A nanobody against a helical face of a DUF559 protein

A surface that mixes exposed hydrophobic groups with arginines poses a double problem: a binder must cover the nonpolar patches while leaving the charges solvated or suitably paired. The target here, a DUF559 domain-containing protein from Caulobacteraceae, presented such a surface, mostly on helices. All structures and outcomes below came from computational prediction rather than measurement, and real binding may differ.

Target sequence: MENTSDTVRNRAKRLRRTMGLSERRLWRLLRANQLDGLHFRRQHPLGPFFLDFYCHAARLVVEVDGGAHSIPGRSEQDRKRDQWLDERGVSTLRLPDHLVENDINGALFEIRRAITTRLGTTEQP

Starting nanobody: QVQLVESGGGLVQAGGSLRLSCAASGFDFSTAPMYWYRQAPGKEREWVAAISSRGRIARYADSVKGRFTISRDNAKNTVYLQMNSLKPEDTAVYYCNVLLIGKDGGLESYWGQGTQVTVSA

Co-folded model of the target and the binder:
Amino acid sequence: MENTSDTVRNRAKRLRRTMGLSERRLWRLLRANQLDGLHFRRQHPLGPFFLDFYCHAARLVVEVDGGAHSIPGRSEQDRKRDQWLDERGVSTLRLPDHLVENDINGALFEIRRAITTRLGTTEQP
Amino acid sequence: QVQLVESGGGLVQAGGSLRLSCAASGFDFSTAPMYWYRQAPGKEREWVAAISSRGRIARYADSVKGRFTISRDNAKNTVYLQMNSLKPEDTAVYYCNVLLIGKDGGLESYWGQGTQVTVSA
Repeated sequence: MENTSDTVRNRAKRLRRTMGLSERRLWRLLRANQLDGLHFRRQHPLGPFFLDFYCHAARLVVEVDGGAHSIPGRSEQDRKRDQWLDERGVSTLRLPDHLVENDINGALFEIRRAITTRLGTTEQP
Repeated sequence: QVQLVESGGGLVQAGGSLRLSCAASGFDFSTAPMYWYRQAPGKEREWVAAISSRGRIARYADSVKGRFTISRDNAKNTVYLQMNSLKPEDTAVYYCNVLLIGKDGGLESYWGQGTQVTVSA
């Protein structure tokens, strides 16, 4: 039987290895400090949650919603998760999967806007 | 090759207006969101405004909301920043910026050389 620490670590590894195509494409653009010099971590554990792409400098998580392309205000679980994060100073930007797939520039536009709203400035690469 | 050329800067009295232009070439302008940044002396470059590729969505820094308007003309490959009710704290070099996906699939950021805006009290 795996202990809780090992189970969490193993699940994070599996999630990173099995990301969908849209998540992989977005990660390729966020990794290695490519976006304005900011560091993103994928599948970052925070409390009871795993955050798709987390930028600590901006206290921002970017989530790619692969469900039925998200209905705004949909699930109570999402609302409670977002509230829990917000109480700890972490904002959530939820992007529909189809935006990432079909308009990656639009996805980057929303991510960059969210970052600059949180920081007020953007460093040069 | 990507080129961004800003123009329209100058000296203006507080309360005045200016319109900046950024002529873009070397990439598919109609598919790329465009950005304005500014950098005052001794400060880091800060975001001012952003506009989506089709021009339907615009976003602004809190410090310029209600005074600045970003727009674009995709037929002319040009993005604009209309600056009204200018204040001395708007004094800066203004830069046009674009994010593009490079040949290696990574993210590349391109900047113009900037245009100086000076707002006298």

Numbering runs sequentially along each chain and follows no antibody scheme. In the starting model, the binder's Pro33, Tyr35, Ala50, Ile57 and Arg59 surrounded target Phe109, while its Tyr35, Tyr37, Asn97 and Leu99 met target Arg112. CDR3 reached across to the target's Arg28, Leu29, Gln34 and Leu35. Each step mutated the baseline, the best design up to then, and was compared with it.

The first step combined Thr31→Asn and Pro33→Thr in CDR1 with Ile51→Tyr in CDR2, and was predicted to be neutral. Thr31's backbone hydrogen bond to target Asn105 disappeared, and Thr33 only grazed that residue, whereas proline had rested against both it and Phe109. Tyr51 made no stable contact. Binder Trp47 picked up Phe109 as Ile57 let go, perhaps compensating. The baseline was unchanged.

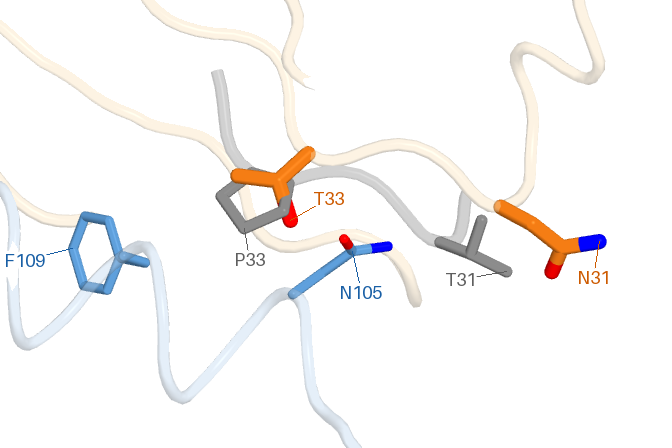
Pro33→Thr and Thr31→Asn beside target Asn105 and Phe109, with old side chains gray, new ones orange and target residues blue. Dashes in these pictures mark polar contacts in a single prediction; some don't hold up in repeat predictions, and the text doesn't count them.

Ala32→Asn, in CDR1, gave a predicted loss and was dropped. Alanine had only brushed target Asn105, and the mutant could not be placed reliably, so the contacts offered no explanation.

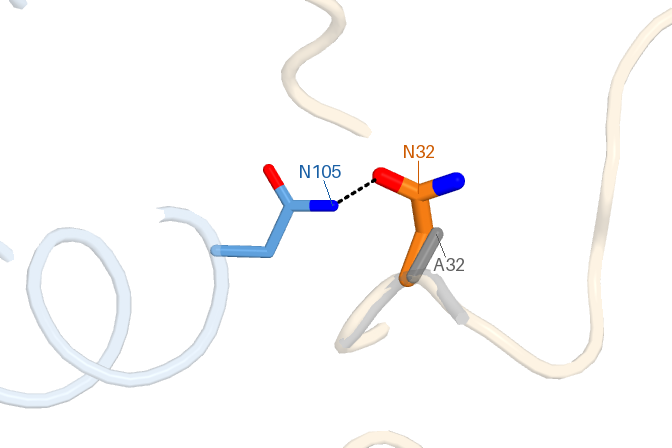
Ala32→Asn near target Asn105.

Leu99→Phe, in CDR3, was also expected to reduce affinity. Leucine had lain against target Arg112, and with phenylalanine the binding mode became uncertain. An aromatic ring can stack with arginine, but here it may not have fitted.

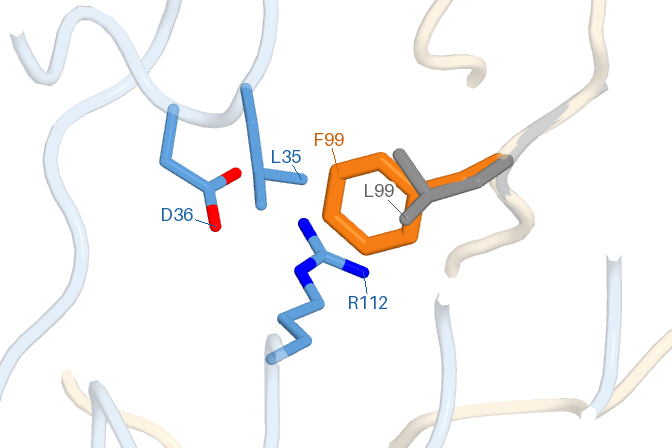
Leu99→Phe, overlaid on the earlier pose, with target Leu35, Asp36 and Arg112.

Together, Pro33→Leu, Tyr35→Phe and Leu107→Phe produced a large predicted loss, with no dependable model of the complex. They disturbed both CDR1's hold on target Asn105, Phe109 and Arg112 and CDR3's contact with target Gln34 and Leu35, so no single mutation could be blamed.

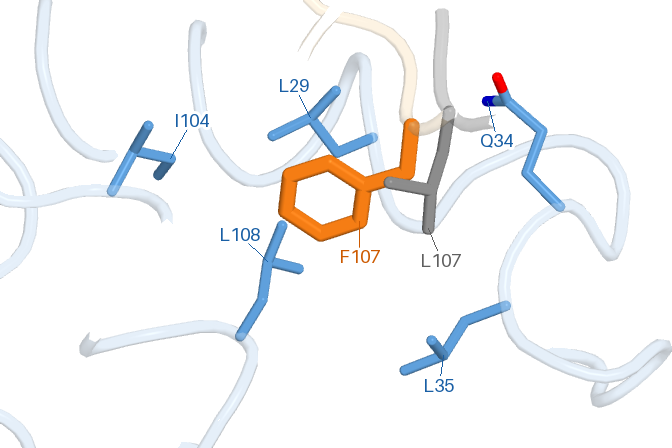
Leu107→Phe, overlaid on the earlier pose, with target Leu29, Gln34, Leu35, Ile104 and Leu108.

With Leu99→Lys, predicted affinity decreased sharply and the docking was again unresolved. Replacing a hydrocarbon neighbor of target Arg112 with another positive charge probably added repulsion to poorer packing.

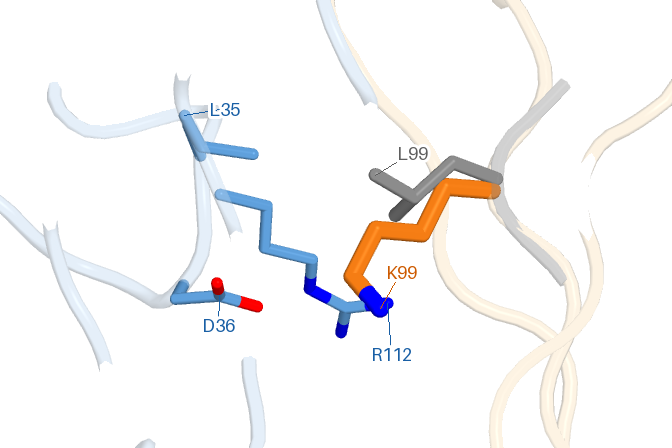
Leu99→Lys, overlaid on the earlier pose, with target Leu35, Asp36 and Arg112.

The combination of Ile57→Arg, Leu99→Tyr and Gly105→Thr was a poorer predicted binder, without a trustworthy pose. Ile57 had covered target Phe109, while Gly105 had only skimmed target Arg28 and Leu29. The ring at position 99 was a plausible culprit, given the phenylalanine result, but was not isolated.

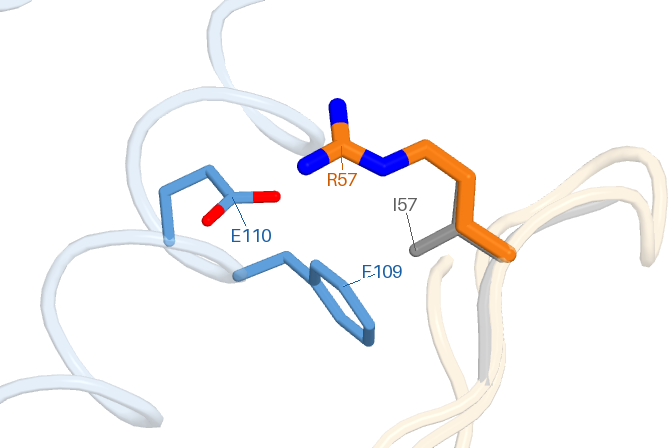
Ile57→Arg, overlaid on the earlier pose, with target Phe109 and Glu110.

Tyr35→Ile, in CDR1, was predicted to be strongly deleterious, and left the binder's placement unclear. Tyrosine had spanned target Phe109 and Arg112, and a shorter, branched side chain presumably could not reach both. The starting design remained the baseline.

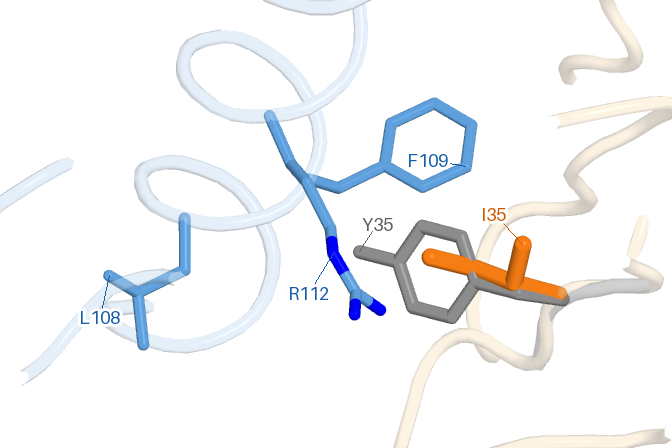
Tyr35→Ile, overlaid on the earlier pose, with target Leu108, Phe109 and Arg112.

Gly105→Asp, in CDR3, brought a predicted gain and became the new baseline. Where glycine had hardly met the target, aspartate formed a salt bridge with its Arg28. A carboxylate suits this basic patch, though simply giving a flexible loop a side chain to rest against Arg28 may also have helped.

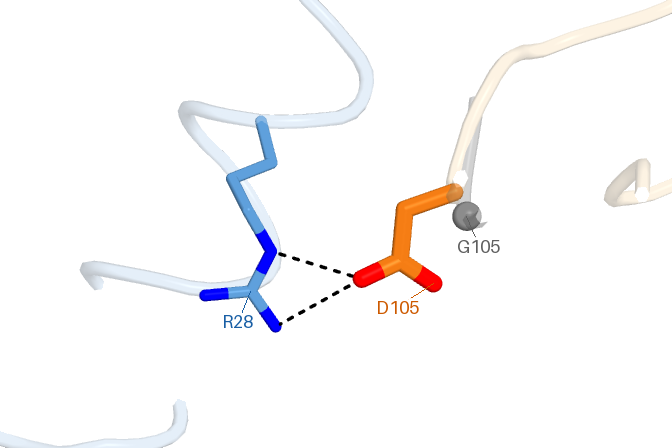
Gly105→Asp with target Arg28.

Asp105→Pro left predicted affinity about the same. The salt bridge gave way to contact between the proline ring and target Arg28. This suggested that charge was not essential, and that packing or a stiffer loop could serve as well. Aspartate was retained.

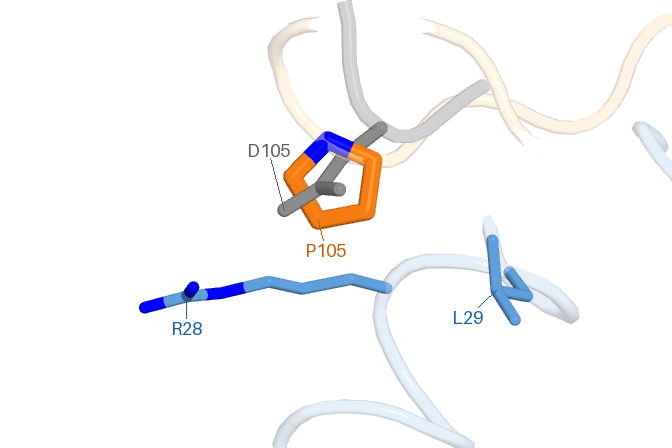
Asp105→Pro with target Arg28 and Leu29.

Leu99→Ile caused a large predicted loss, and no convincing pose emerged. The two residues match in size and are both hydrophobic, but isoleucine branches nearer the backbone. With the earlier substitutions, this implied that the space beside target Arg112 favored leucine's particular shape.

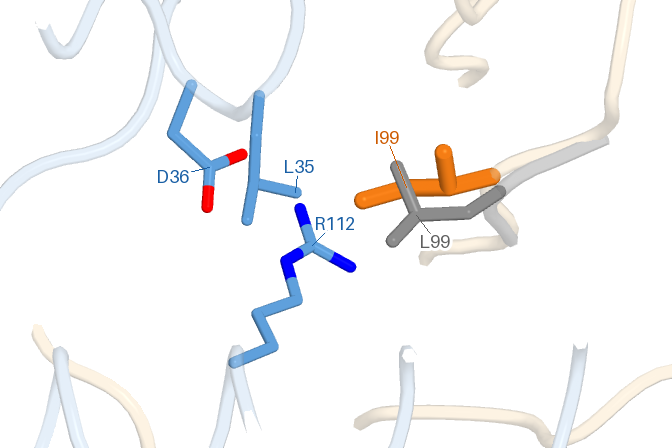
Leu99→Ile, overlaid on the earlier pose, with target Leu35, Asp36 and Arg112.

Ala32→Asn, Ser52→Asn and Gly106→Arg, spread over the three CDRs, were expected to enhance affinity greatly, and the baseline took all three. Asn32 hydrogen-bonded to target Asn105, which alanine had not steadily contacted in the preceding baseline. Asn52 settled against target Phe109, which serine had merely grazed. Arg106 only brushed target Gln34, much as glycine had. Elsewhere, binder Asp105 gained contact with Leu29, while Tyr37 lost its packing against Arg112 and Arg59 its salt bridge to Glu110. Credit could not be divided among the mutations. Since Asn32 alone had been a predicted loss in the starting design, its effect may depend on its surroundings.

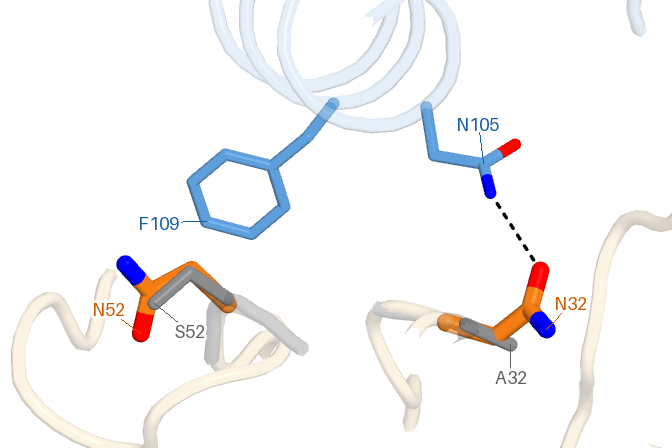
Ser52→Asn and Ala32→Asn with target Asn105 and Phe109.

Ile101→Phe, in CDR3, made a much poorer predicted binder that could not be positioned with confidence, and it was discarded. Isoleucine had nestled among target Leu29, Ile104 and Leu108. Phenylalanine was equally at home in nonpolar surroundings but probably too bulky for this hollow.

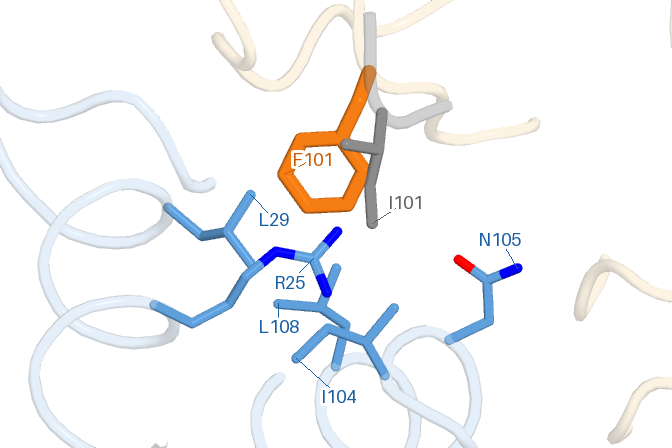
Ile101→Phe, overlaid on the earlier pose, with target Arg25, Leu29, Ile104, Asn105 and Leu108.

Ile51→Tyr, now on its own, increased predicted affinity and was carried forward. Both side chains made only glancing contact with target Phe109, so the effect was probably indirect, perhaps a shift in CDR2. Binder Arg54 came against target Asp103, Trp47 gained contact with Arg113, and Arg59 recovered its salt bridge to Glu110, although Thr31 lost its backbone hydrogen bond to Asn105.

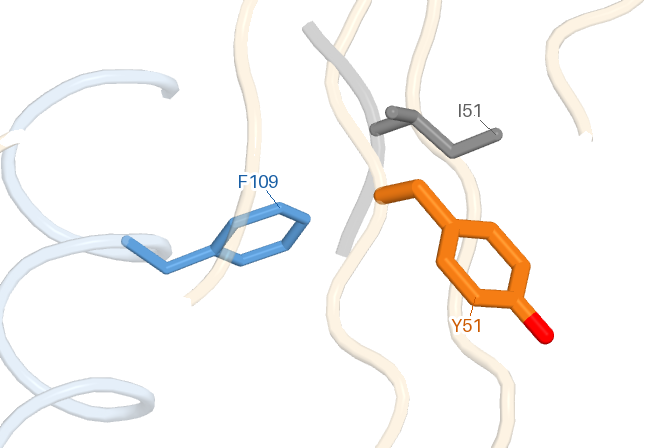
Ile51→Tyr near target Phe109.

Ala58→Thr, in CDR2, was predicted to be neutral and was not kept. Neither residue made lasting contact with the target.

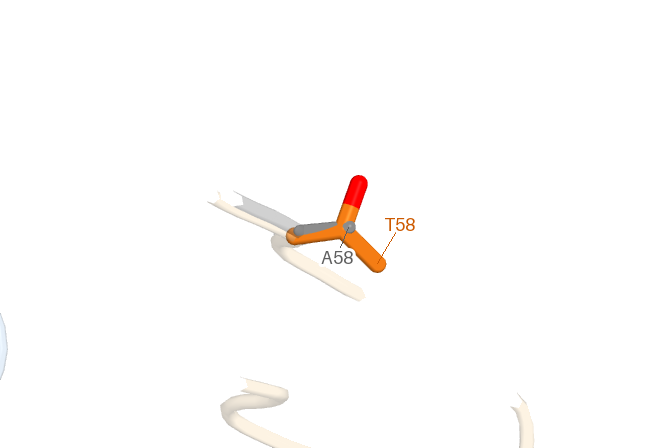
Ala58→Thr, with no target residue close enough to draw.

Met34→Ile, in CDR1, likewise gave no clear predicted change, and methionine stayed. The position did not engage the target, and the return of Thr31's backbone hydrogen bond to target Asn105 brought no evident benefit.

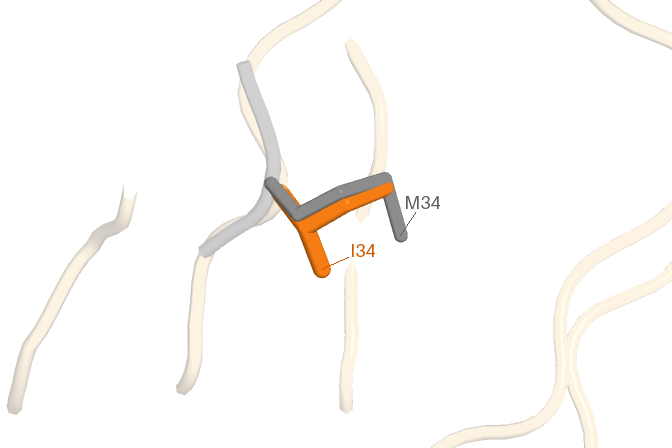
Met34→Ile, with no target residue nearby.

Glu108→Arg, in CDR3, reversed a charge with little effect on predicted affinity. Neither side chain held onto the target, although binder Leu99 lost contact with target Leu108, and Leu107 with target Leu29. The baseline stood.

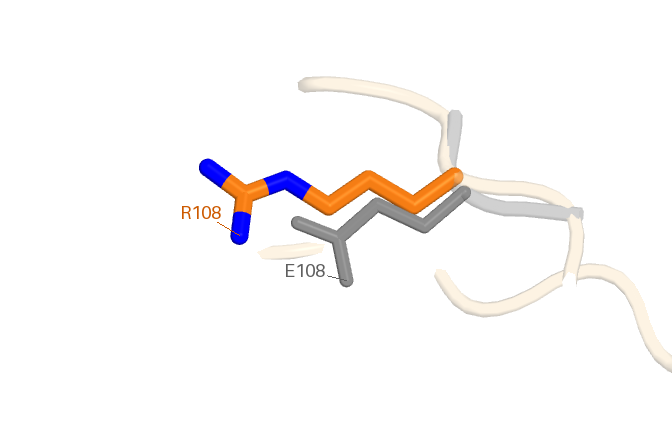
Glu108→Arg, with no target residue within drawing range.

Tyr35→Asn led to a steep predicted loss and an undetermined binding mode. Like isoleucine before it, asparagine lacked the broad ring that had bridged target Phe109 and Arg112. That both a polar and a nonpolar replacement fared poorly pointed to reach and shape. Tyrosine remained.

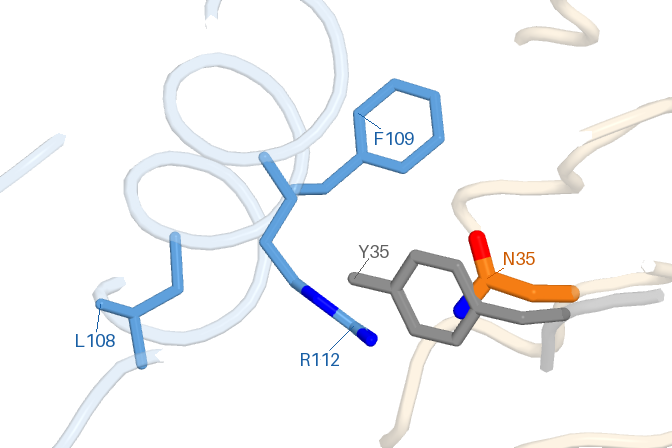
Tyr35→Asn, overlaid on the earlier pose, with target Leu108, Phe109 and Arg112.

Thr31→His, in CDR1, was neutral in the predictions and was not adopted. Both residues only skimmed target Asn105, as befits a tolerant position at the rim.

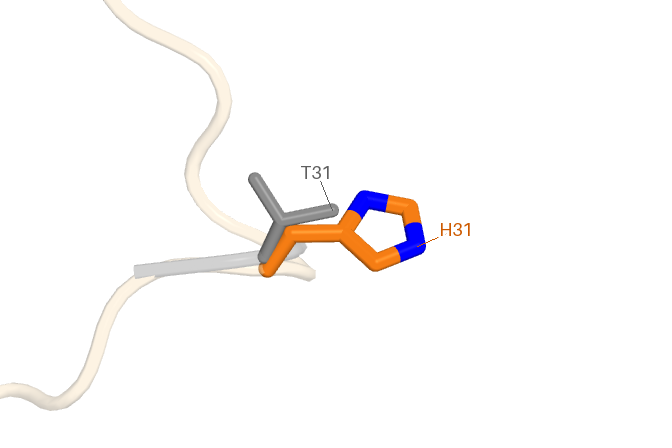
Thr31→His, with no target residue close enough to show.

The best design therefore carried Ala32→Asn, Ile51→Tyr, Ser52→Asn, Gly105→Asp and Gly106→Arg. It was a far better predicted binder than the start, with a confidently modelled interface.

Final nanobody: QVQLVESGGGLVQAGGSLRLSCAASGFDFSTNPMYWYRQAPGKEREWVAAYNSRGRIARYADSVKGRFTISRDNAKNTVYLQMNSLKPEDTAVYYCNVLLIGKDDRLESYWGQGTQVTVSA

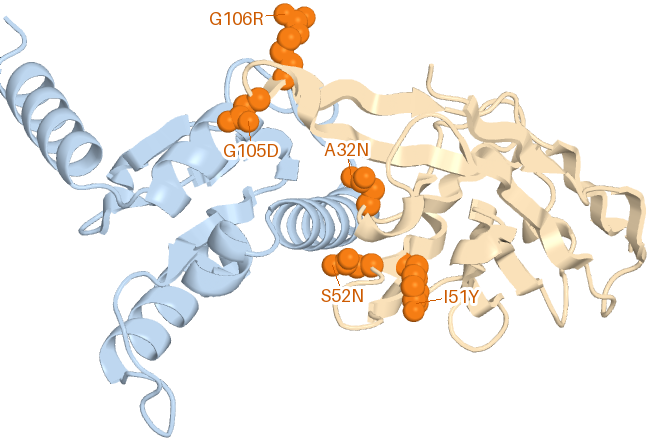
The final complex, with the target pale blue, the binder pale orange and the side chains that differ from the start as orange spheres.

For this target, the predictions favor a closely fitted nonpolar core. Binder Tyr35 supplies a ring across target Phe109 and Arg112, Leu99 fits against Leu108 and Arg112, and Ile101 fills the hollow formed by Leu29, Ile104 and Leu108. Binder Pro33, Ala50, Asn52, Ile57 and Arg59 surround target Phe109, while Trp47 covers Arg113 and Thr116 and Leu107 meets Leu29, Gln34 and Leu35, though these roles were not tested singly.

Around that core, the models favor complementary polar groups. Binder Asp105 pairs with target Arg25 and Arg28, although proline did about as well when tried. Asn32 hydrogen-bonds to target Asn105, Asn52 to Asp103, Arg54 to the backbone of Asn102 and Asn97 to Arg112, while Arg59 pairs with Glu110. Tyrosine is preferred at binder position 51, apparently indirectly, and positions 31, 34, 58 and 108 tolerated the substitutions tried. The changes predicted to be worth avoiding are small side chains in place of the ring at 35, aromatic bulk at 99 or 101, and positive charge or branching near the backbone at 99.